User: What is the target?

Reply: It is a phosphoesterase from Bacillota, possibly just one domain of the protein.

User: Where does the binder, an 80-residue minibinder, sit on it? These are the sequences.

Target: MGATYGVVLVSDSHGDEKALQKLLSRIAEMERRPDAIFHMGDFVTDGRYLEEESGIPVVSVRGNCDLWAAEEPEDRLLNINGCRVFLTHGHRYRVKAGYLQLTLAAQEREARVCCFGHTHRADCFVDGGCLFLNPGSLLSPRQGNPGYLLLMVDREGNPSADFYEI

Starting binder: ESFVVSIRRPVDDDEEPTVTASLESVDDDDRVIAPPDPIVERRRGHVRIRVELDEAVLRSARAGEPVRPRFTLRASRAPR

In silico complex, binder last:
Amino acid sequence: MGATYGVVLVSDSHGDEKALQKLLSRIAEMERRPDAIFHMGDFVTDGRYLEEESGIPVVSVRGNCDLWAAEEPEDRLLNINGCRVFLTHGHRYRVKAGYLQLTLAAQEREARVCCFGHTHRADCFVDGGCLFLNPGSLLSPRQGNPGYLLLMVDREGNPSADFYEI
Amino acid sequence: ESFVVSIRRPVDDDEEPTVTASLESVDDDDRVIAPPDPIVERRRGHVRIRVELDEAVLRSARAGEPVRPRFTLRASRAPR
């Protein structure tokens, strides 16, 4: 069991190489190299680009615009230091219309953290003991500036999230 | 069981920001719940605003309703 696990969460990058290069620059400036990058979709291929350029493992889920990424699942449930982390783009759960379906899906999986995207709105909220996190769009957020999250899960499985702008 | 959420806001070197925090219902933004005091940490060119959301804090919210932290930042001087 290692120390605290650190993950960069990013979503909805939509193939913009300039935004991806800027993110890579920010990652290179970090005092602590992330253990992984989670890309919540739109486009999964942007996650592959980040992995190729950074050497940091990328975990992805398909977005609504990722029709041809058959090898990537739409949802994932991971265990990080005992913390159950649910990854989804969110379109399947109609997150643009409200969060009820997403919160039920996270509850069914007993997730402590749910990472999602699709809305292009950076956000966080808590429901039923689960922390819901959306990094917004790396390219065109609906409010604020393009950004990402740093999710840390400590040795005891306690999550913390830091929101960053590019 | 707890969650820690942090955000970062740019500030000029000569600003002294004041931060308040509240928990708000996602479904009813007229309902505001008193949060714990935020921890404000000055960094190079920005402030980091951190709130711990533990079980006791969350119990004050309406049961079964999603809650969102809200931060209000005010500077002691006008930003430029």

Reply: The site centres on two stretches of target strand, Asp123 to Asp127 and Pro159 to Glu165, with Tyr99, Arg112 and Leu131 nearby. The binder's first strand pairs with the backbone of the second stretch, and its sixth strand with target Val126. Below, residues numbered above 80 are the target's, and the rest are the binder's unless stated. All structures and binding effects here are computed by a model, not measured.

User: The first step makes Phe3Trp in the first strand and Arg48Phe in the fifth. What happens?

Reply: The pair is predicted to destabilize the complex, and the model cannot place the binder reliably. In the parent, meaning the best design so far, Phe3 nestles among Val126, Gly129, Cys130, Leu131 and Pro159, while Arg48 forms a salt bridge with Asp162. Tryptophan may be too bulky for that patch, and phenylalanine cannot pair with an acid.

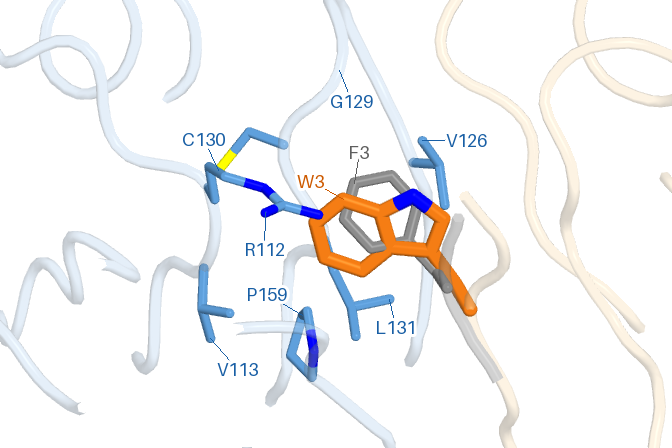
Phe3Trp near target Val126, Leu131 and Pro159, with the old side chain gray, the new one orange and target residues blue. Here and below, any dashes link polar atoms that lie close in one sampled model; some don't hold up in repeat predictions, and the text doesn't count them.

User: What about Glu1Gln at the N-terminus, Ser6Asp and Ile7Lys in the first strand, and Pro66Arg in a loop?

Reply: This design is less likely to bind, by the model, and its position is uncertain. Glu1 can no longer form its salt bridge with Arg112, and an acid replaces the serine that hydrogen-bonds to Asp162, inviting repulsion. Charges also replace Ile7, against Phe163, and Pro66, against Phe125 and Asp127. Any of these could contribute.

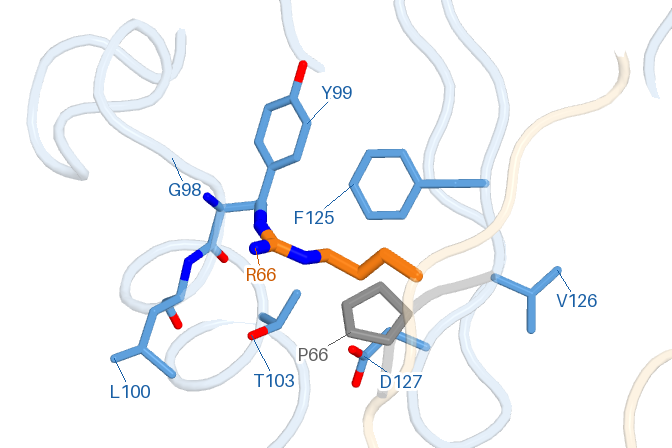
Pro66Arg near target Tyr99, Phe125 and Asp127.

User: And Glu1Arg with Leu73Arg, in the sixth strand?

Reply: Predicted affinity increases, and this becomes the parent. The changed residues do not explain it: Arg1 still touches Arg112 but trades a salt bridge for a like charge, and position 73 has no lasting contact before or after. Elsewhere, Ser6 loses its hydrogen bond to Asp162, while Arg8 gains a salt bridge there and a hydrogen bond to the Phe163 backbone, which may be the benefit.

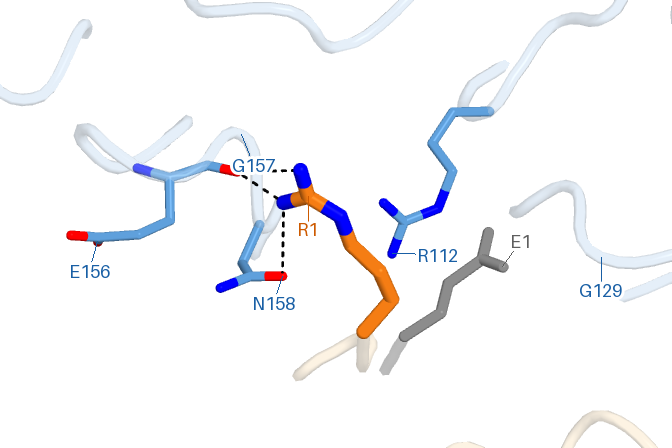
Glu1Arg near target Arg112 and Gly129.

User: How does it fare with Val4Ile in the first strand, Ala63Lys and Glu65Lys in a loop, and Pro69Ser in the sixth strand?

Reply: These are expected to reduce affinity sharply, with no dependable bound structure. In the parent, Val4 touches Ser160, Pro69 rests against Cys124, and the loop residues graze the Asp127 region. Serine gives up proline's rigid nonpolar ring, a plausible cost, but the changes cannot be judged separately.

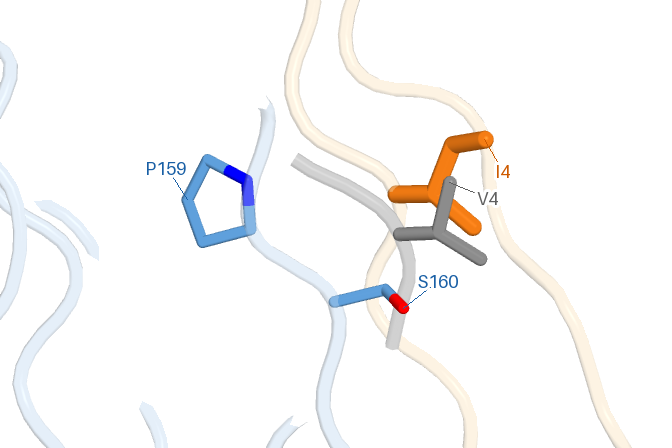
Val4Ile beside target Pro159 and Ser160.

User: What comes of Arg9Phe, Glu24Val and His46Arg, in the first, second and fifth strands, plus Asp27Ala in a loop?

Reply: They are predicted to stabilize the complex greatly, and all four are carried forward. None of the old residues holds a steady contact. Now Phe9 lies against Glu165, and Arg46 reaches Tyr164 and hydrogen-bonds to the Glu165 backbone, despite nearing the like charge of target Arg26. Arg8 gains backbone pairing with Phe163. Val24 and Ala27 stay out of contact, so a better grip at this end of the strand is the likeliest reason.

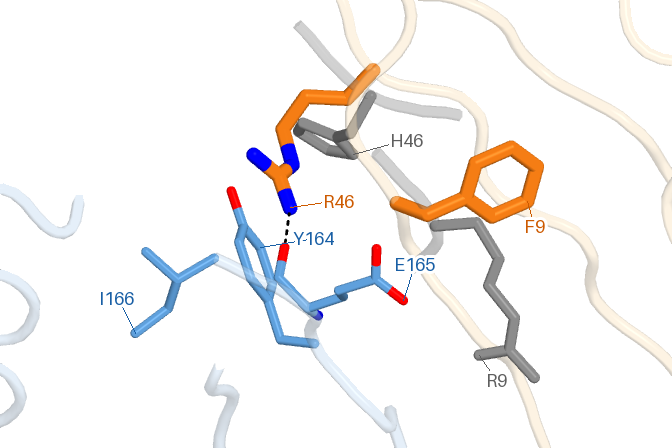
His46Arg and Arg9Phe near target Tyr164, Glu165 and Ile166, with the old binder laid onto the new pose.

User: What do Arg8Trp and Pro10Met do in the first strand?

Reply: Predicted affinity decreases. Trp8 keeps the backbone pairing and contacts Tyr164, but loses arginine's salt bridge and packing with Asp162. Met10 exchanges proline's packing against Glu165 for a backbone hydrogen bond. An aromatic ring seems a poor substitute for a positive charge beside this acid.

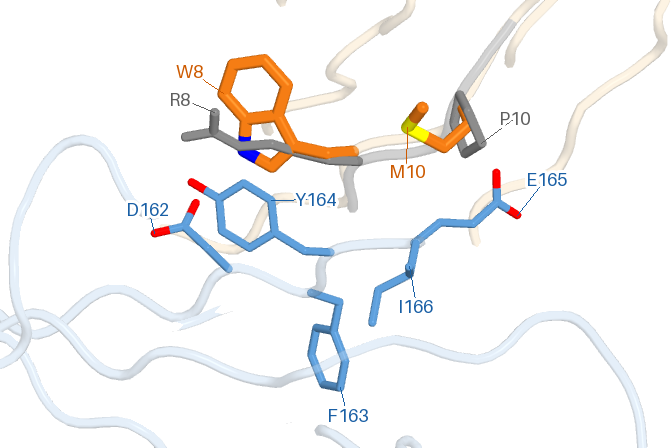
Arg8Trp and Pro10Met along target Asp162 to Ile166.

User: And Leu53Met in the fifth strand with Arg68His in the sixth?

Reply: The model finds this design far less likely to bind. Met53 meets Val126 more fully than leucine does, but His68, shorter and mostly uncharged, keeps only the Phe125 contact and drops the salt bridge to Asp123. Val26 also leaves Tyr99, and Arg8 loses packing against Asp162. The missing charge pair is a reasonable suspect.

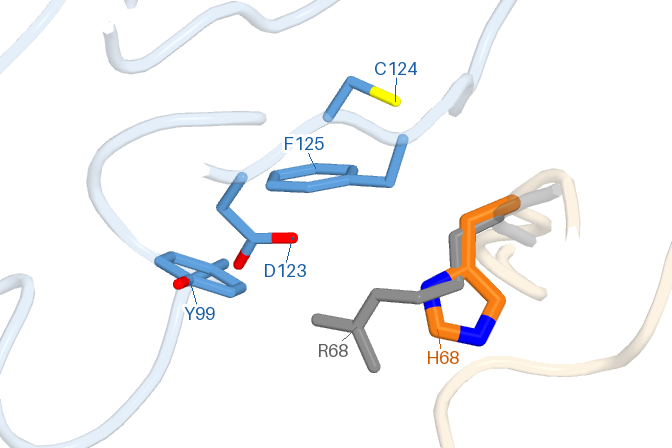
Arg68His near target Asp123 and Phe125.

User: Suppose the step is Ile7Gln in the first strand and Leu58Lys in the helix.

Reply: A large drop in affinity is predicted. Ile7 rests against Phe163 and Leu58 against Val126, whereas Gln7 only brushes the target and Lys58 has no stable contact. The Arg8 backbone bond and Phe9 packing with Glu165 go too. Polar side chains probably cover these hydrophobic spots poorly.

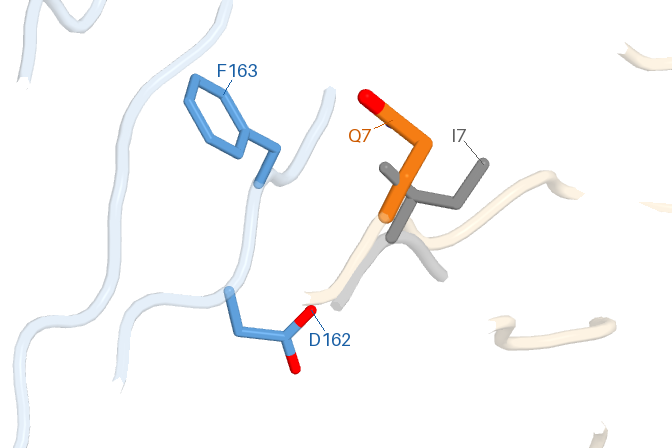
Ile7Gln beside target Asp162 and Phe163.

User: What about Arg8His, Arg43Phe in the fourth strand, Arg46Leu and Glu65Phe?

Reply: The set is predicted to destabilize the complex severely. His8 preserves the backbone pairing but not the Asp162 salt bridge, and Leu46 gives up arginine's contacts with Tyr164 and Glu165. Position 43 stays off the target and 65 remains marginal, so the arginines at 8 and 46 look like the important losses.

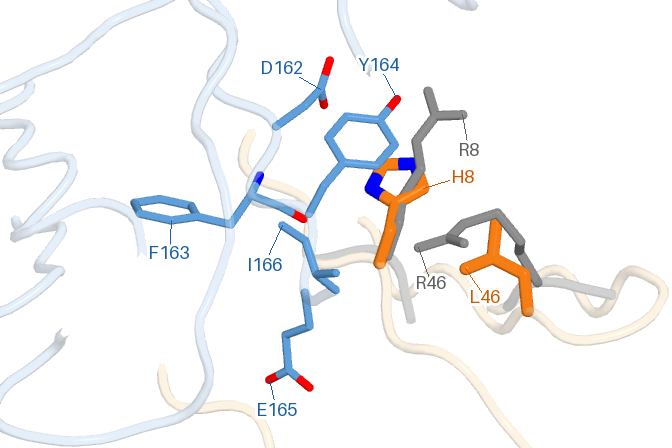
Arg8His and Arg46Leu near target Asp162, Tyr164 and Glu165.

User: And Pro36Leu in a loop, with Ala75Leu in the sixth strand?

Reply: These are expected to enhance affinity, giving a new parent. Neither position holds on to the target before or after, so any effect is presumably indirect, perhaps through the binder's fold. Arg1 gains packing against Arg112, and Ser6 against Asp162. In this parent, Arg73 also forms a salt bridge with Glu165.

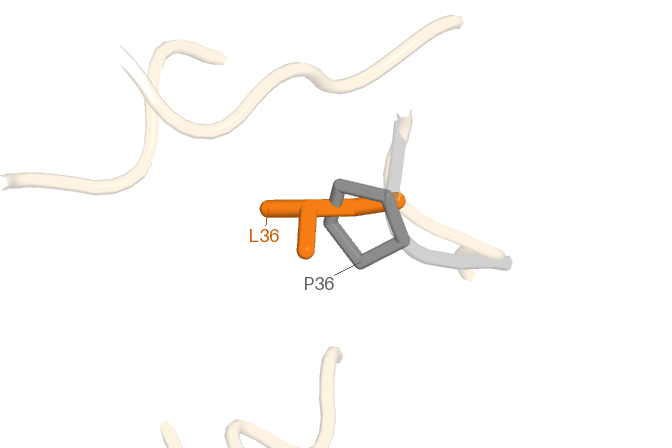
Pro36Leu, with no target residue close enough to be drawn.

User: What follows from Arg8Ser, Pro10Lys, Leu53Asp and Arg73His?

Reply: Predicted affinity falls steeply, and the model settles on no trustworthy placement. The changes remove the arginines that pair with Asp162 and Glu165, replace the proline lying against Glu165 and Ile166, and put an acid near hydrophobic Val126. Together, that is probably too much to lose.

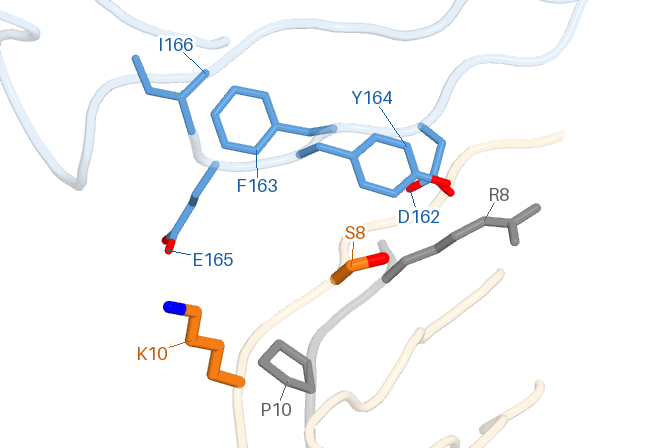
Arg8Ser and Pro10Lys along target Asp162 to Ile166.

User: How about Val5Gln in the first strand with Arg48Gln?

Reply: Binding is less likely, by the model. Gln5 keeps valine's contact with Cys124 and adds Leu131, but brings a polar amide into nonpolar surroundings. Gln48 merely skims Asp162, without the salt bridge. A new salt bridge from Arg43 to target Glu31 apparently does not compensate.

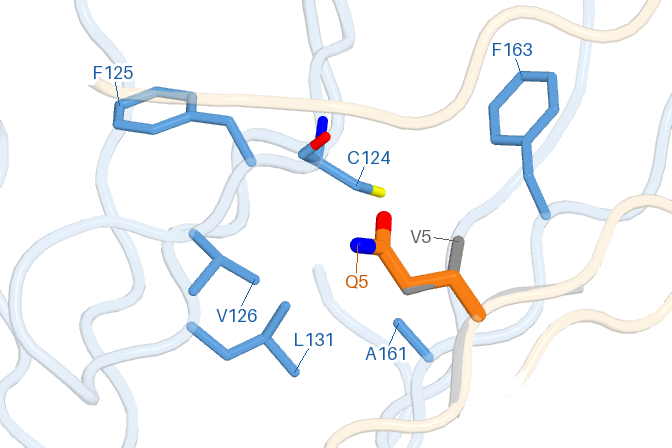
Val5Gln near target Cys124, Leu131 and Phe163.

User: And Arg1Ile with Arg73Lys?

Reply: Predicted affinity is about the same, so the parent stays. Lys73 preserves the salt bridge to Glu165, suggesting that either positive side chain serves. Ile1 sheds the like charge but hardly reaches Arg112, and Ser2 and Phe3 lose their contacts with that residue, seemingly at little net cost.

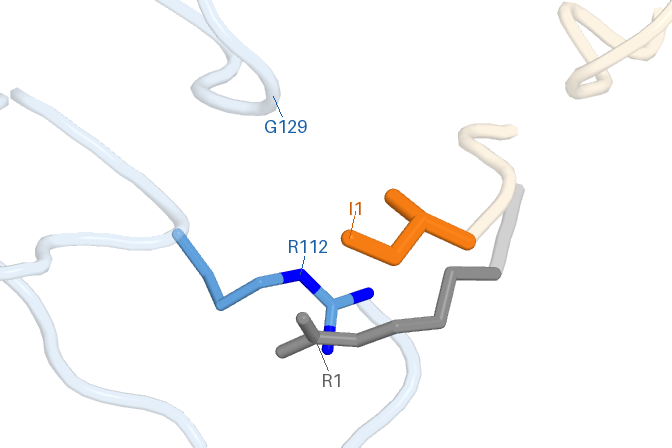
Arg1Ile near target Arg112 and Gly129.

User: What happens with Arg1Glu and Val4Leu?

Reply: The predicted stability of the complex is essentially unchanged, and neither is kept. Glu1 restores the salt bridge with Arg112, and Leu4 matches valine's contact with Ser160 and backbone bond to Ala161. Elsewhere, the Arg48 salt bridge and Pro10 packing against Glu165 lapse, which might offset a gain.

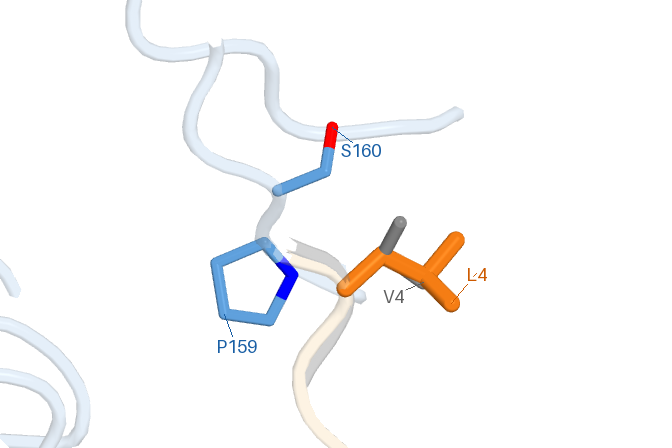
Val4Leu beside target Pro159 and Ser160.

User: And Phe3Asn with Phe9Asn?

Reply: The pair is expected to reduce affinity. Asn3 hydrogen-bonds to Arg112 and touches Leu131, but abandons Val126, Gly129, Cys130 and Pro159. Asn9 lets go of Glu165, and Arg8 loses its backbone pairing with Phe163 and Glu165. Small amides seem unable to replace the broad surfaces of the rings.

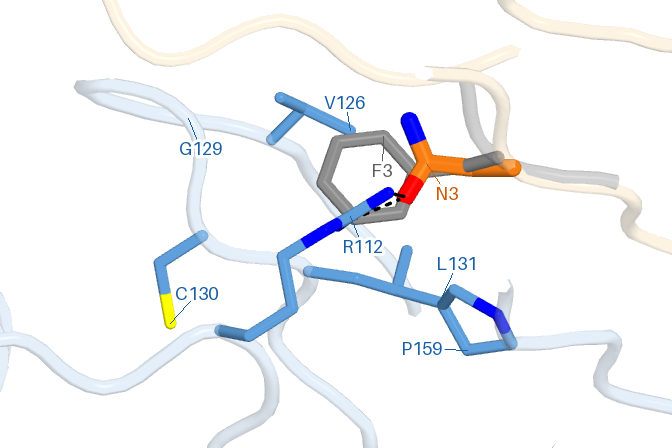
Phe3Asn among target Arg112, Val126, Leu131 and Pro159.

User: What of Arg48Asp, Leu58Ala, Gly64Glu in a loop and Val67Met in the sixth strand?

Reply: These are predicted to destabilize the complex. Asp48 cannot pair with Asp162, and Ala58 falls short of Val126, which Phe3 also leaves. Glu64, like glycine, only grazes Asp127, and Met67 retains valine's backbone bond and packing with Val126. That points toward positions 48 and 58, without proving it.

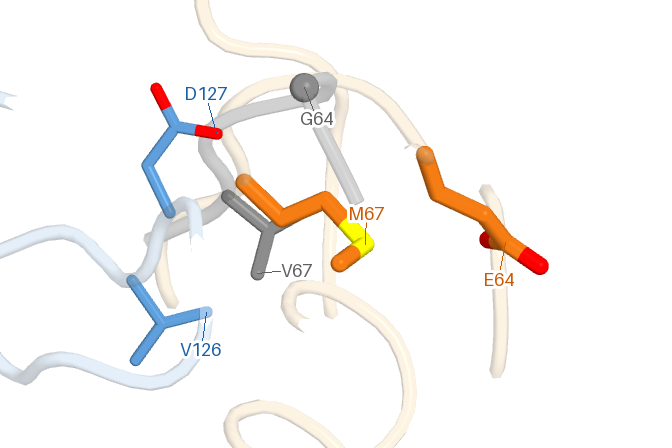
Val67Met and Gly64Glu near target Val126 and Asp127.

User: Arg1Glu, Phe9Arg, Val24Glu and Arg73Leu all restore starting residues. What is the effect?

Reply: Predicted affinity decreases. Glu1 regains its salt bridge with Arg112 and position 24 stays out of contact, but Arg9 and Leu73 both lose touch with Glu165. As in the step with Asn9, Arg8 loses its backbone pairing, suggesting that Phe9 helps hold this end of the strand in place.

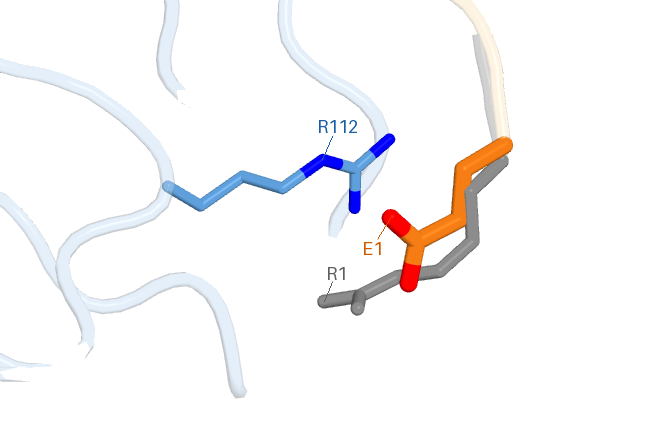
Arg1Glu beside target Arg112.

User: And Arg1Lys, Leu53Phe, Leu58Ile and, in a loop, Arg62Lys?

Reply: The model finds binding about equally likely, and the parent is retained. Lys1 touches Arg112 and Gly129, and position 62 remains off the target. Phe53 settles against Val126 as Ile58 draws back, so one hydrophobic contact may stand in for the other.

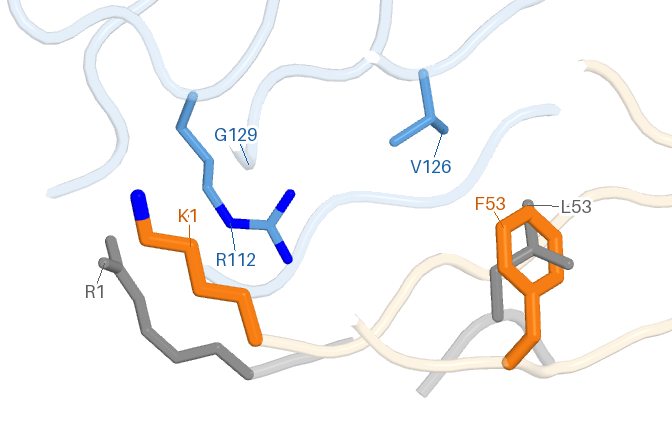
Arg1Lys and Leu53Phe near target Arg112, Val126 and Gly129.

User: Which design is best overall?

Reply: It is the one carrying Glu1Arg, Arg9Phe, Glu24Val, Asp27Ala, Pro36Leu, His46Arg, Leu73Arg and Ala75Leu. It is far more likely to bind than the start, by the model, and its interface is predicted with confidence.

Final binder: RSFVVSIRFPVDDDEEPTVTASLVSVADDDRVIAPLDPIVERRRGRVRIRVELDEAVLRSARAGEPVRPRFTRRLSRAPR

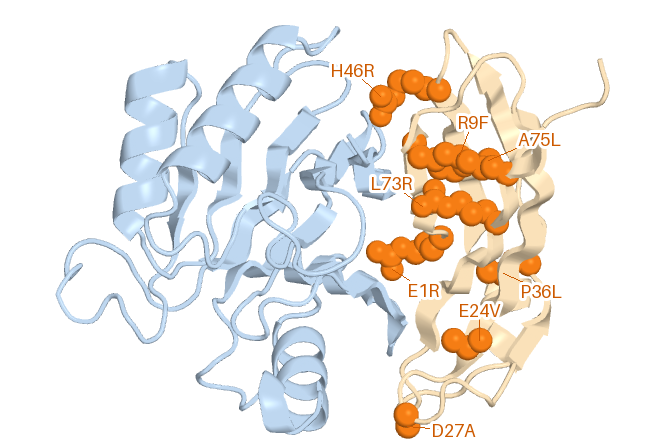
The whole final complex, with the target pale blue, the binder pale orange and side chains that differ from the start as orange spheres.

User: So what does this target want from a binder?

Reply: The predictions favor backbone pairing on both target stretches: binder residues 4, 6 and 8 with Ala161, Phe163 and Glu165, and residue 67 with Val126. They favor nonpolar side chains around it, with phenylalanine at 3 in the Val126, Leu131 and Pro159 patch, phenylalanine at 9 against Glu165, and hydrophobic residues at 5, 7 and 58. The best design also keeps prolines at 10, 66 and 69 against the target.

Facing the target's acids, they favor positive charges: Arg8 and Arg48 at Asp162, Arg68 at Asp123, and arginine or lysine at 73 by Glu165, with Arg46 reaching the Glu165 backbone. Position 1 appears tolerant.

Designs fare worse in the predictions when they replace those positive charges, put polar residues at the hydrophobic contacts, or bring acids toward Asp162. Since every step combines changes, each preference is an inference from the pattern across steps.